Substitutions in a nanobody designed against a Polynucleobacter copper-binding protein

The target is a copper-binding protein from Polynucleobacter.

Target sequence: MKKIITLMMCLVSFAVGATEWTKGEIRRVDAENKKVTIKHEEIKSLDMAPMSMVFNVETTEVLKGVNPGDQVEFVAEQKGTKLFAKQLRKIP

Starting nanobody (VHH), numbered sequentially along the chain: QVQLVETGGGLVQPGGSLRLSCAASGFTSSSSYDGWARQVPGKGLEWVSRIDYDGEAIYQDSVKGRFTISRDNAKSTVYLQMNSLKPEDTAVYYCAKLILDDYDSELLWGQGTQVTVSS

This is the structural model for those sequences.
Amino acid sequence: MKKIITLMMCLVSFAVGATEWTKGEIRRVDAENKKVTIKHEEIKSLDMAPMSMVFNVETTEVLKGVNPGDQVEFVAEQKGTKLFAKQLRKIP
Amino acid sequence: QVQLVETGGGLVQPGGSLRLSCAASGFTSSSSYDGWARQVPGKGLEWVSRIDYDGEAIYQDSVKGRFTISRDNAKSTVYLQMNSLKPEDTAVYYCAKLILDDYDSELLWGQGTQVTVSS
Repeated sequence: MKKIITLMMCLVSFAVGATEWTKGEIRRVDAENKKVTIKHEEIKSLDMAPMSMVFNVETTEVLKGVNPGDQVEFVAEQKGTKLFAKQLRKIP
Repeated sequence: QVQLVETGGGLVQPGGSLRLSCAASGFTSSSSYDGWARQVPGKGLEWVSRIDYDGEAIYQDSVKGRFTISRDNAKSTVYLQMNSLKPEDTAVYYCAKLILDDYDSELLWGQGTQVTVSS
């Protein structure tokens, strides 16, 4: 029994094998709910055009020192139906 | 809970046409980004077309001029009109919906519909 189609749904995981950093601007930070709104540039691994959207973070540490207006790079990841900013760093 | 169901796949000869539909149940009006992707045999998943919340559509180069994405918000349905079909268009086609609101973003996929272009 093989779930090859399920593995193909992990095409996002294949793209993450070569770490993709996406540029964006922080629009809102909700550390209590572990969410961040980012106006991001194209996310090629997800074939997403530039837009503003909410990402989840796994821990509040990802958001430490992050404020609205900050220019950042982040790594997008899809887990189930939810989107995560797996890593996030401010651009100097 | 939003669910996506694709219909309209099938067998067609080269040069033929098919119209795929992707019906979203449980979806109410919100910003969304809709698209179609396909799993081509022997290749990975590739995006085919997207339509944003303003209705702007984009297409991968190999389908431009042949495929048209459209959306009927009243029916919560997204369409892919596929004309001048070629054998290389043979794939399982999946619709995708990116649901955007102030509190969350969700990326949903349908289960796919088979399109086969063969003489």

All structures and outcomes described here are computed rather than measured, and come from assessing the binding interface in predicted complexes.

The first variant carries Y103W in the binder's CDR3, and the modelled interface deteriorates. In the starting design, Tyr103 makes a backbone hydrogen bond to target Lys35, whereas the tryptophan variant cannot be placed reliably on the target. Tryptophan offers the same backbone groups, so its larger ring may instead be hard to accommodate. The starting design remains the current lead.

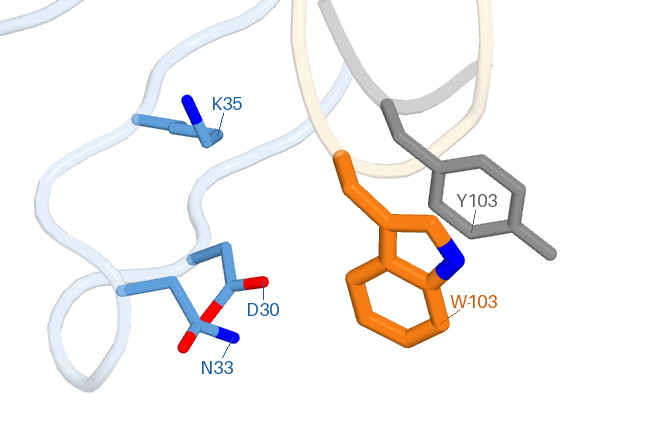
Y103W is shown with target Asp30, Asn33 and Lys35, with the old side chain in gray, the new one in orange and target residues in blue. Dashes in these pictures mark polar contacts in a single prediction; only those that persist from model to model count as bonds in the text.

With L107D, also in CDR3, the modelled interface deteriorates sharply. Binder Leu107 lies against target Gln78 and Leu83, and its backbone hydrogen bonds to Gln78 and the main chain of Thr81. Aspartate leaves the binding mode uncertain, plausibly because a short, charged side chain is costly to shield from water and cannot replace leucine's nonpolar surface. Leucine is retained.

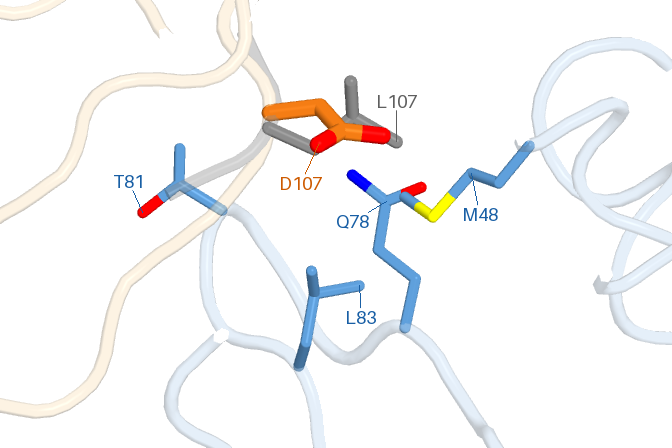
L107D is overlaid on the earlier design's pose, beside target Met48, Gln78, Thr81 and Leu83.

The next variant combines Y103Q and E106L in CDR3, and its modelled interface deteriorates. In the current lead, Tyr103 supplies the backbone bond to target Lys35, while Glu106 rests against target Thr81 and Lys82 and forms a salt bridge with the lysine. The variant has no dependable pose. Leucine cannot keep that charge pair, but the effects of the two substitutions cannot be separated, and neither is kept.

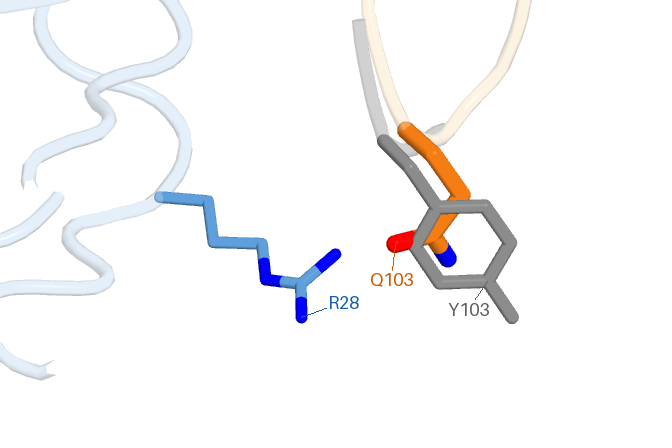
Y103Q is shown with target Arg28.

R50L, in CDR2, also makes the modelled interface deteriorate. Binder Arg50 forms a salt bridge with target Asp47 and lies along Met48 and Ala49; with leucine, the prediction does not settle on a clear arrangement. The site appears to suit a long side chain that presents a positive charge to the acid, and arginine stays.

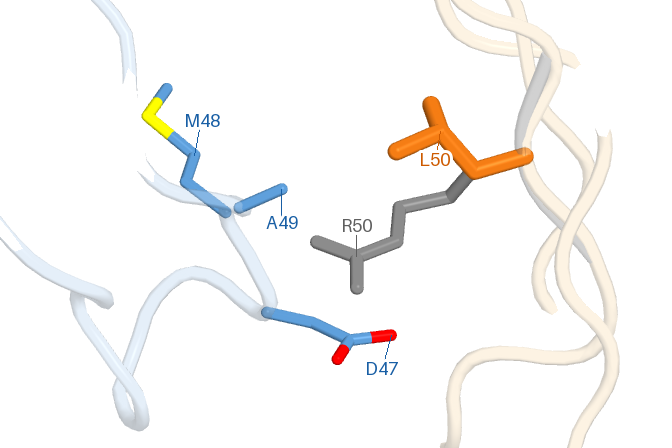
R50L is superimposed on the earlier design's pose, with target Asp47, Met48 and Ala49.

When R50K is paired with L107N, the modelled interface deteriorates severely. Neither the salt bridge from binder position 50 to target Asp47 nor the contacts of position 107 with target Gln78, Thr81 and Leu83 can be confirmed in the uncertain complex. Lysine keeps the positive charge but lacks arginine's branched hydrogen-bonding tip, and asparagine makes the leucine site polar. The resemblance to L107D casts suspicion on L107N, although either substitution could contribute. Both are dropped.

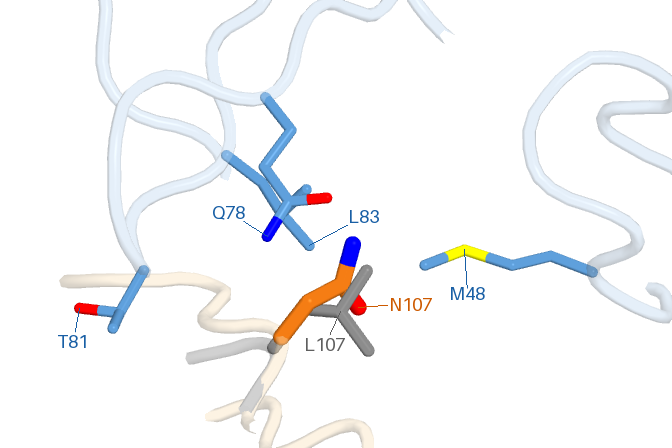
L107N is placed on the earlier design's pose, among target Met48, Gln78, Thr81 and Leu83.

Y33Q in CDR1 comes together with D101S in CDR3, and the modelled interface improves. Binder Tyr33 sits against target Ala49 and Met51, whereas Gln33 only grazes Met51. Binder residue 101 has marginal contact with target Val54 as either aspartate or serine, and binder Ser105 loses its packing against target Met53. These thinner contacts do not explain the gain, which belongs to the pair as a whole. The variant becomes the current lead.

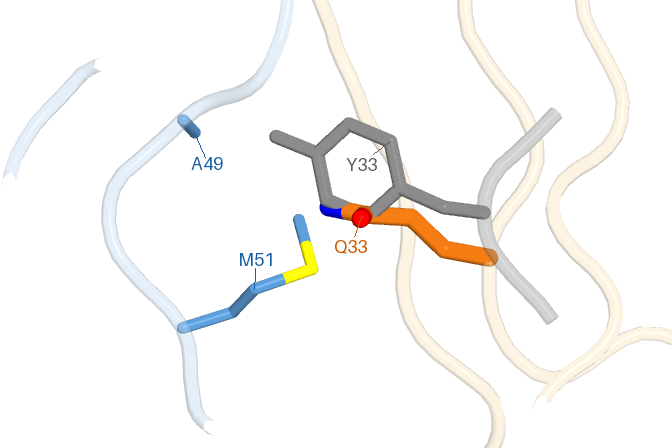
Y33Q is shown beside target Ala49 and Met51.

On this background, L107T causes the modelled interface to deteriorate greatly. Leu107 in the current lead still presses against target Gln78 and makes backbone bonds to Gln78 and Thr81, but the threonine variant lacks a trustworthy placement. Threonine is shorter and branches close to the backbone. Like aspartate and asparagine it is more polar than leucine, suggesting that a hydrophobic side chain helps hold this stretch of backbone against the target. The substitution is discarded.

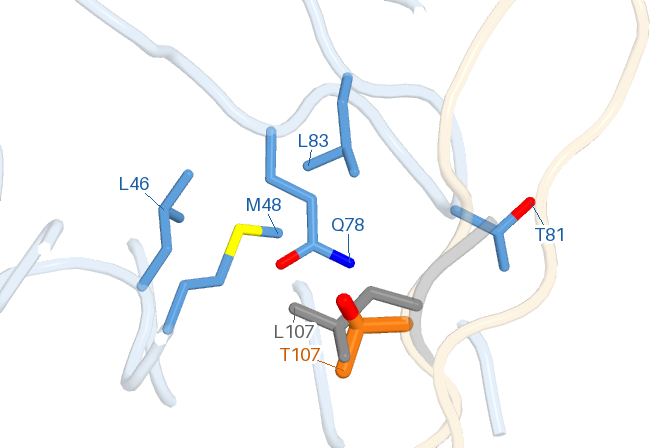
L107T is overlaid on the earlier design's pose, with target Leu46, Met48, Gln78, Thr81 and Leu83.

With E106H in CDR3, the modelled interface improves. Binder Glu106 lies against target Thr81, hydrogen bonds to it and forms a salt bridge with Lys82. His106 preserves the Thr81 interactions and exchanges the salt bridge for packing against Lys82, while binder Asp104 loses its own packing on that lysine. The imidazole may suit this site because it combines a flat surface with hydrogen-bonding ability. E106H joins Y33Q and D101S in the current lead.

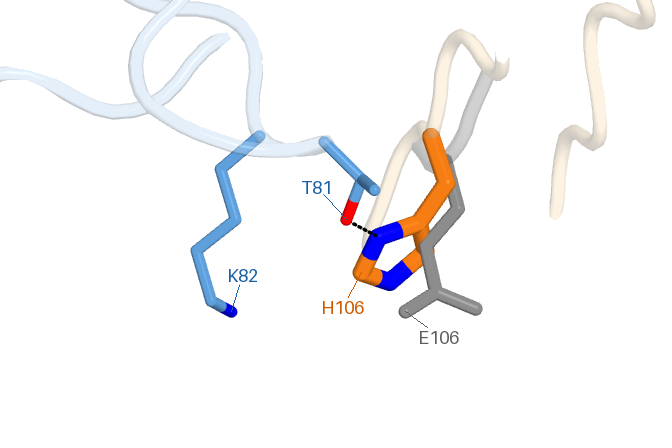
E106H is shown with target Thr81 and Lys82.

D52I, in CDR2, leaves the modelled interface essentially unchanged. Binder Asp52 has no persistent contact with the target, and Ile52 only brushes target Ala49. So peripheral a contact apparently adds little in this setting, and the current lead keeps aspartate.

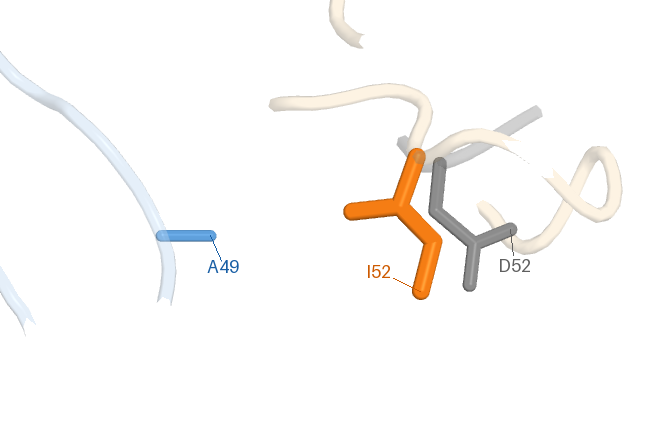
D52I is shown near target Ala49.

The CDR3 substitutions S101W and H106Y are introduced together, and the modelled interface deteriorates markedly. In the current lead, Ser101 just reaches target Val54 and His106 fits against target Thr81 and Lys82. With larger aromatic residues at both positions, no reliable complex emerges. Crowding is a reasonable explanation, though it cannot be assigned to one site, and the variant is set aside.

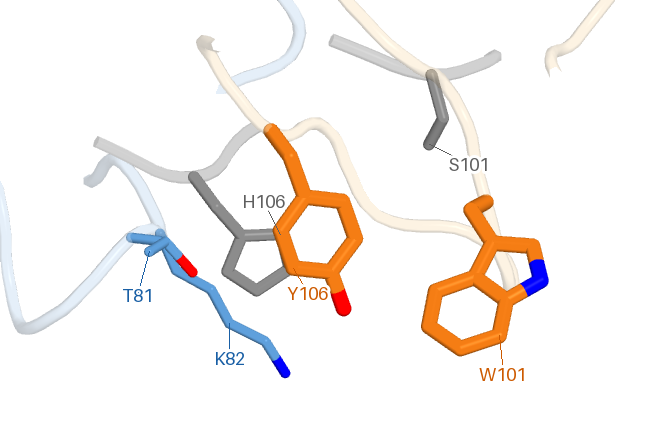
H106Y and S101W are shown with target Thr81 and Lys82.

A variant carrying L98Y and H106S, both in CDR3, likewise shows a large deterioration of the modelled interface. Binder Leu98 nestles against target Met48 and Met51, and His106 engages target Thr81 and Lys82, but the replacements cannot be positioned with confidence. Tyrosine may be too bulky or polar for the methionine surface, and serine may be too short to stand in for histidine. Either could account for the loss, and neither is carried forward.

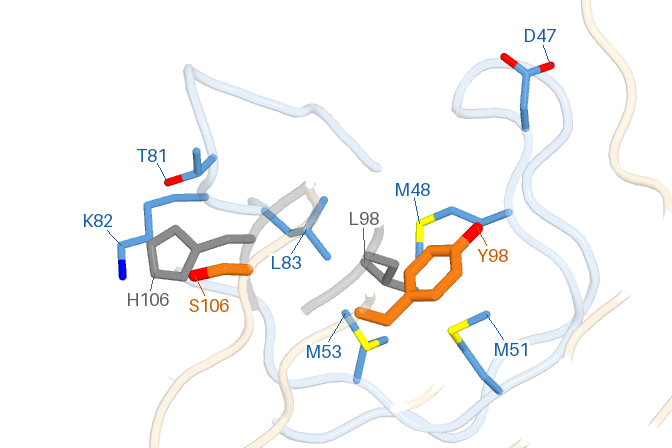
L98Y and H106S are shown with target Asp47, Met48, Met51, Met53, Thr81, Lys82 and Leu83.

Combining S32A in CDR1 with Y103N in CDR3 makes no appreciable difference to the modelled interface. Binder residue 32 has no consistent target partner as serine or alanine, and Asn103 maintains the backbone hydrogen bond that Tyr103 makes to target Lys35. The preserved contact fits the neutral outcome, and the current lead stands.

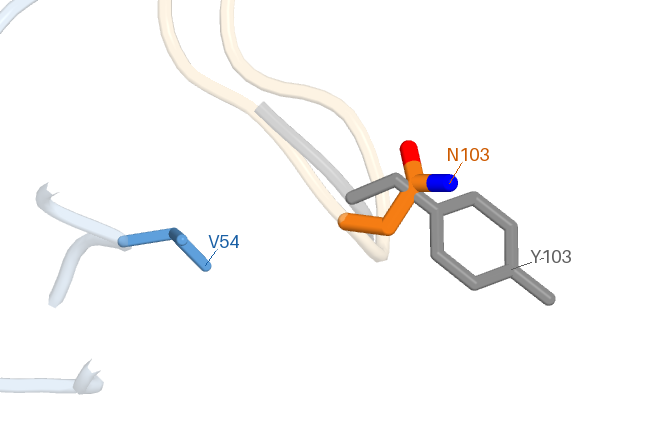
Y103N is shown with target Val54.

With Y103N alone, the modelled interface again holds level, so tyrosine is retained. The backbone bond to target Lys35 persists, indicating that it does not need an aromatic ring at binder position 103. The side chain is not irrelevant, however, since tryptophan is unfavorable there in the starting design.

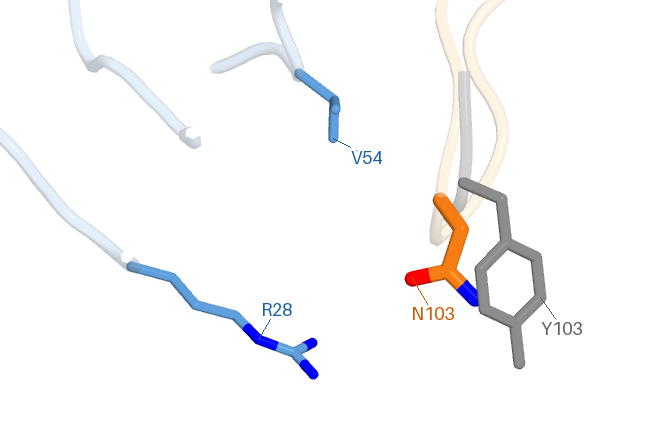
Y103N is shown with target Arg28 and Val54.

When S32A and D52I are made together, the modelled interface improves substantially. Neither Ser32 nor Asp52 of the binder contacts the target steadily, whereas Ala32 lightly touches target Met51 and Ile52 skims Ala49. Elsewhere, binder Leu98 gains packing against target Met53, and binder Leu107 loses packing against target Leu46. Because D52I is neutral alone and S32A is neutral alongside Y103N, the benefit seems to depend on the combination. Less polar side chains may let the loops settle differently on the methionine-rich surface, although such faint new contacts hardly explain the size of the gain. Both substitutions enter the current lead.

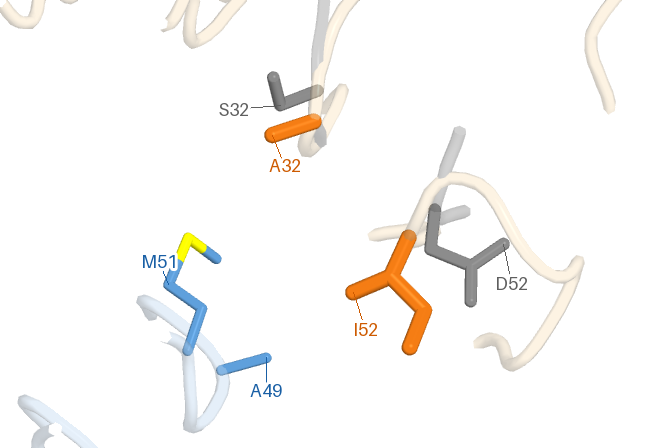
S32A and D52I are shown beside target Ala49 and Met51.

Q33L, in CDR1, makes the modelled interface deteriorate steeply. In the current lead, Gln33 hydrogen bonds to the backbone of target Asp47 and Ala49, a role it does not show when first introduced. A leucine side chain cannot form these bonds, and the variant's placement is unresolved. The position thus appears to depend on a polar group despite its nonpolar neighbors, and glutamine is kept.

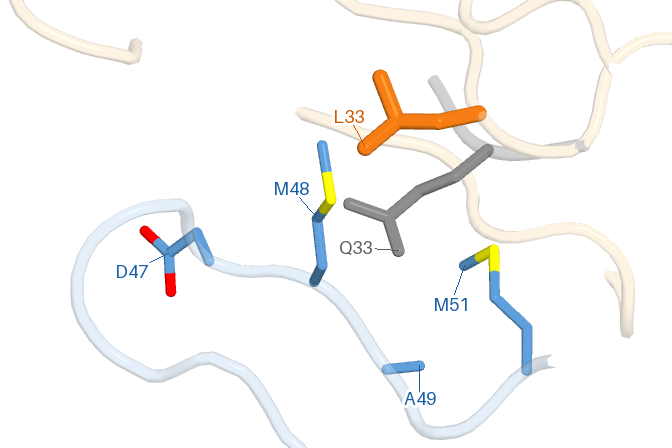
Q33L is shown with target Asp47, Met48, Ala49 and Met51.

With S101T and D104G in CDR3, the modelled interface deteriorates heavily. Binder Ser101 only skirts target Val54, but Asp104 forms salt bridges with target Lys35 and Lys82 and a hydrogen bond to Asn56. The variant has no well-defined binding mode. Glycine removes the carboxylate and may loosen the loop, a plausible cause, although a contribution from threonine cannot be excluded. Neither substitution is adopted.

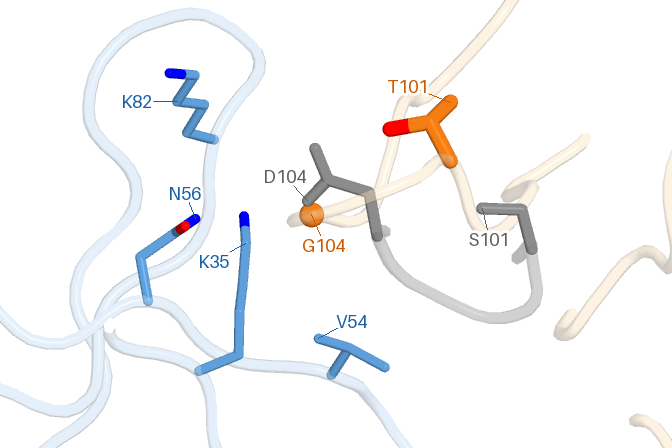
D104G and S101T are shown with target Lys35, Val54, Asn56 and Lys82.

The best design overall carries S32A, Y33Q, D52I, D101S and E106H. Its modelled interface improves greatly on that of the starting nanobody and is predicted with confidence.

Final sequence: QVQLVETGGGLVQPGGSLRLSCAASGFTSSSAQDGWARQVPGKGLEWVSRIIYDGEAIYQDSVKGRFTISRDNAKSTVYLQMNSLKPEDTAVYYCAKLILSDYDSHLLWGQGTQVTVSS

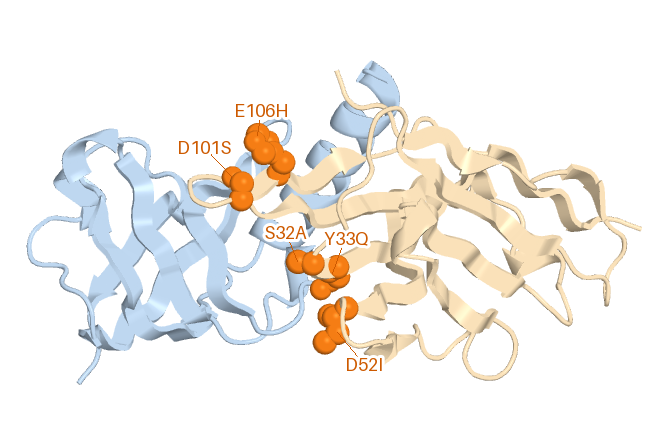
The whole final complex is shown with the target in pale blue, the binder in pale orange and the side chains that differ from the start as orange spheres.

The predictions favor a binder that covers the target's methionine-rich surface with aliphatic side chains and supplies partners for the surrounding polar groups. CDR3 carries much of this interface. Binder Leu98 lies against target Met48, Met51 and Met53, with binder Leu100 also meeting Met53. Leucine is favored at binder position 107, where it contacts target Gln78 and its backbone bonds to Gln78 and Thr81, and binder Leu108 adds packing on Thr81. An acid at binder position 104 complements target Lys35 and Lys82, while histidine is preferred to glutamate at 106. Binder Ser105 bonds to the backbone of target Val54, and binder residue 103 reaches target Lys35 through its own backbone as either tyrosine or asparagine.

Outside CDR3, the predictions favor arginine at binder position 50, paired with target Glu42 and Asp47, and glutamine at 33, bonded to the target backbone. The binder's framework Trp47 rests on target Leu46 and Asp47, and its peripheral Ala32 and Ile52 help as a pair. The substitutions to avoid in these models are short polar or charged residues at binder position 107, leucine at 33 or 50, and tryptophan at 103. Tyrosine at 98, tryptophan or threonine at 101, glycine at 104, and leucine, serine or tyrosine at 106 also warrant caution, although each is disfavored only as part of a double substitution.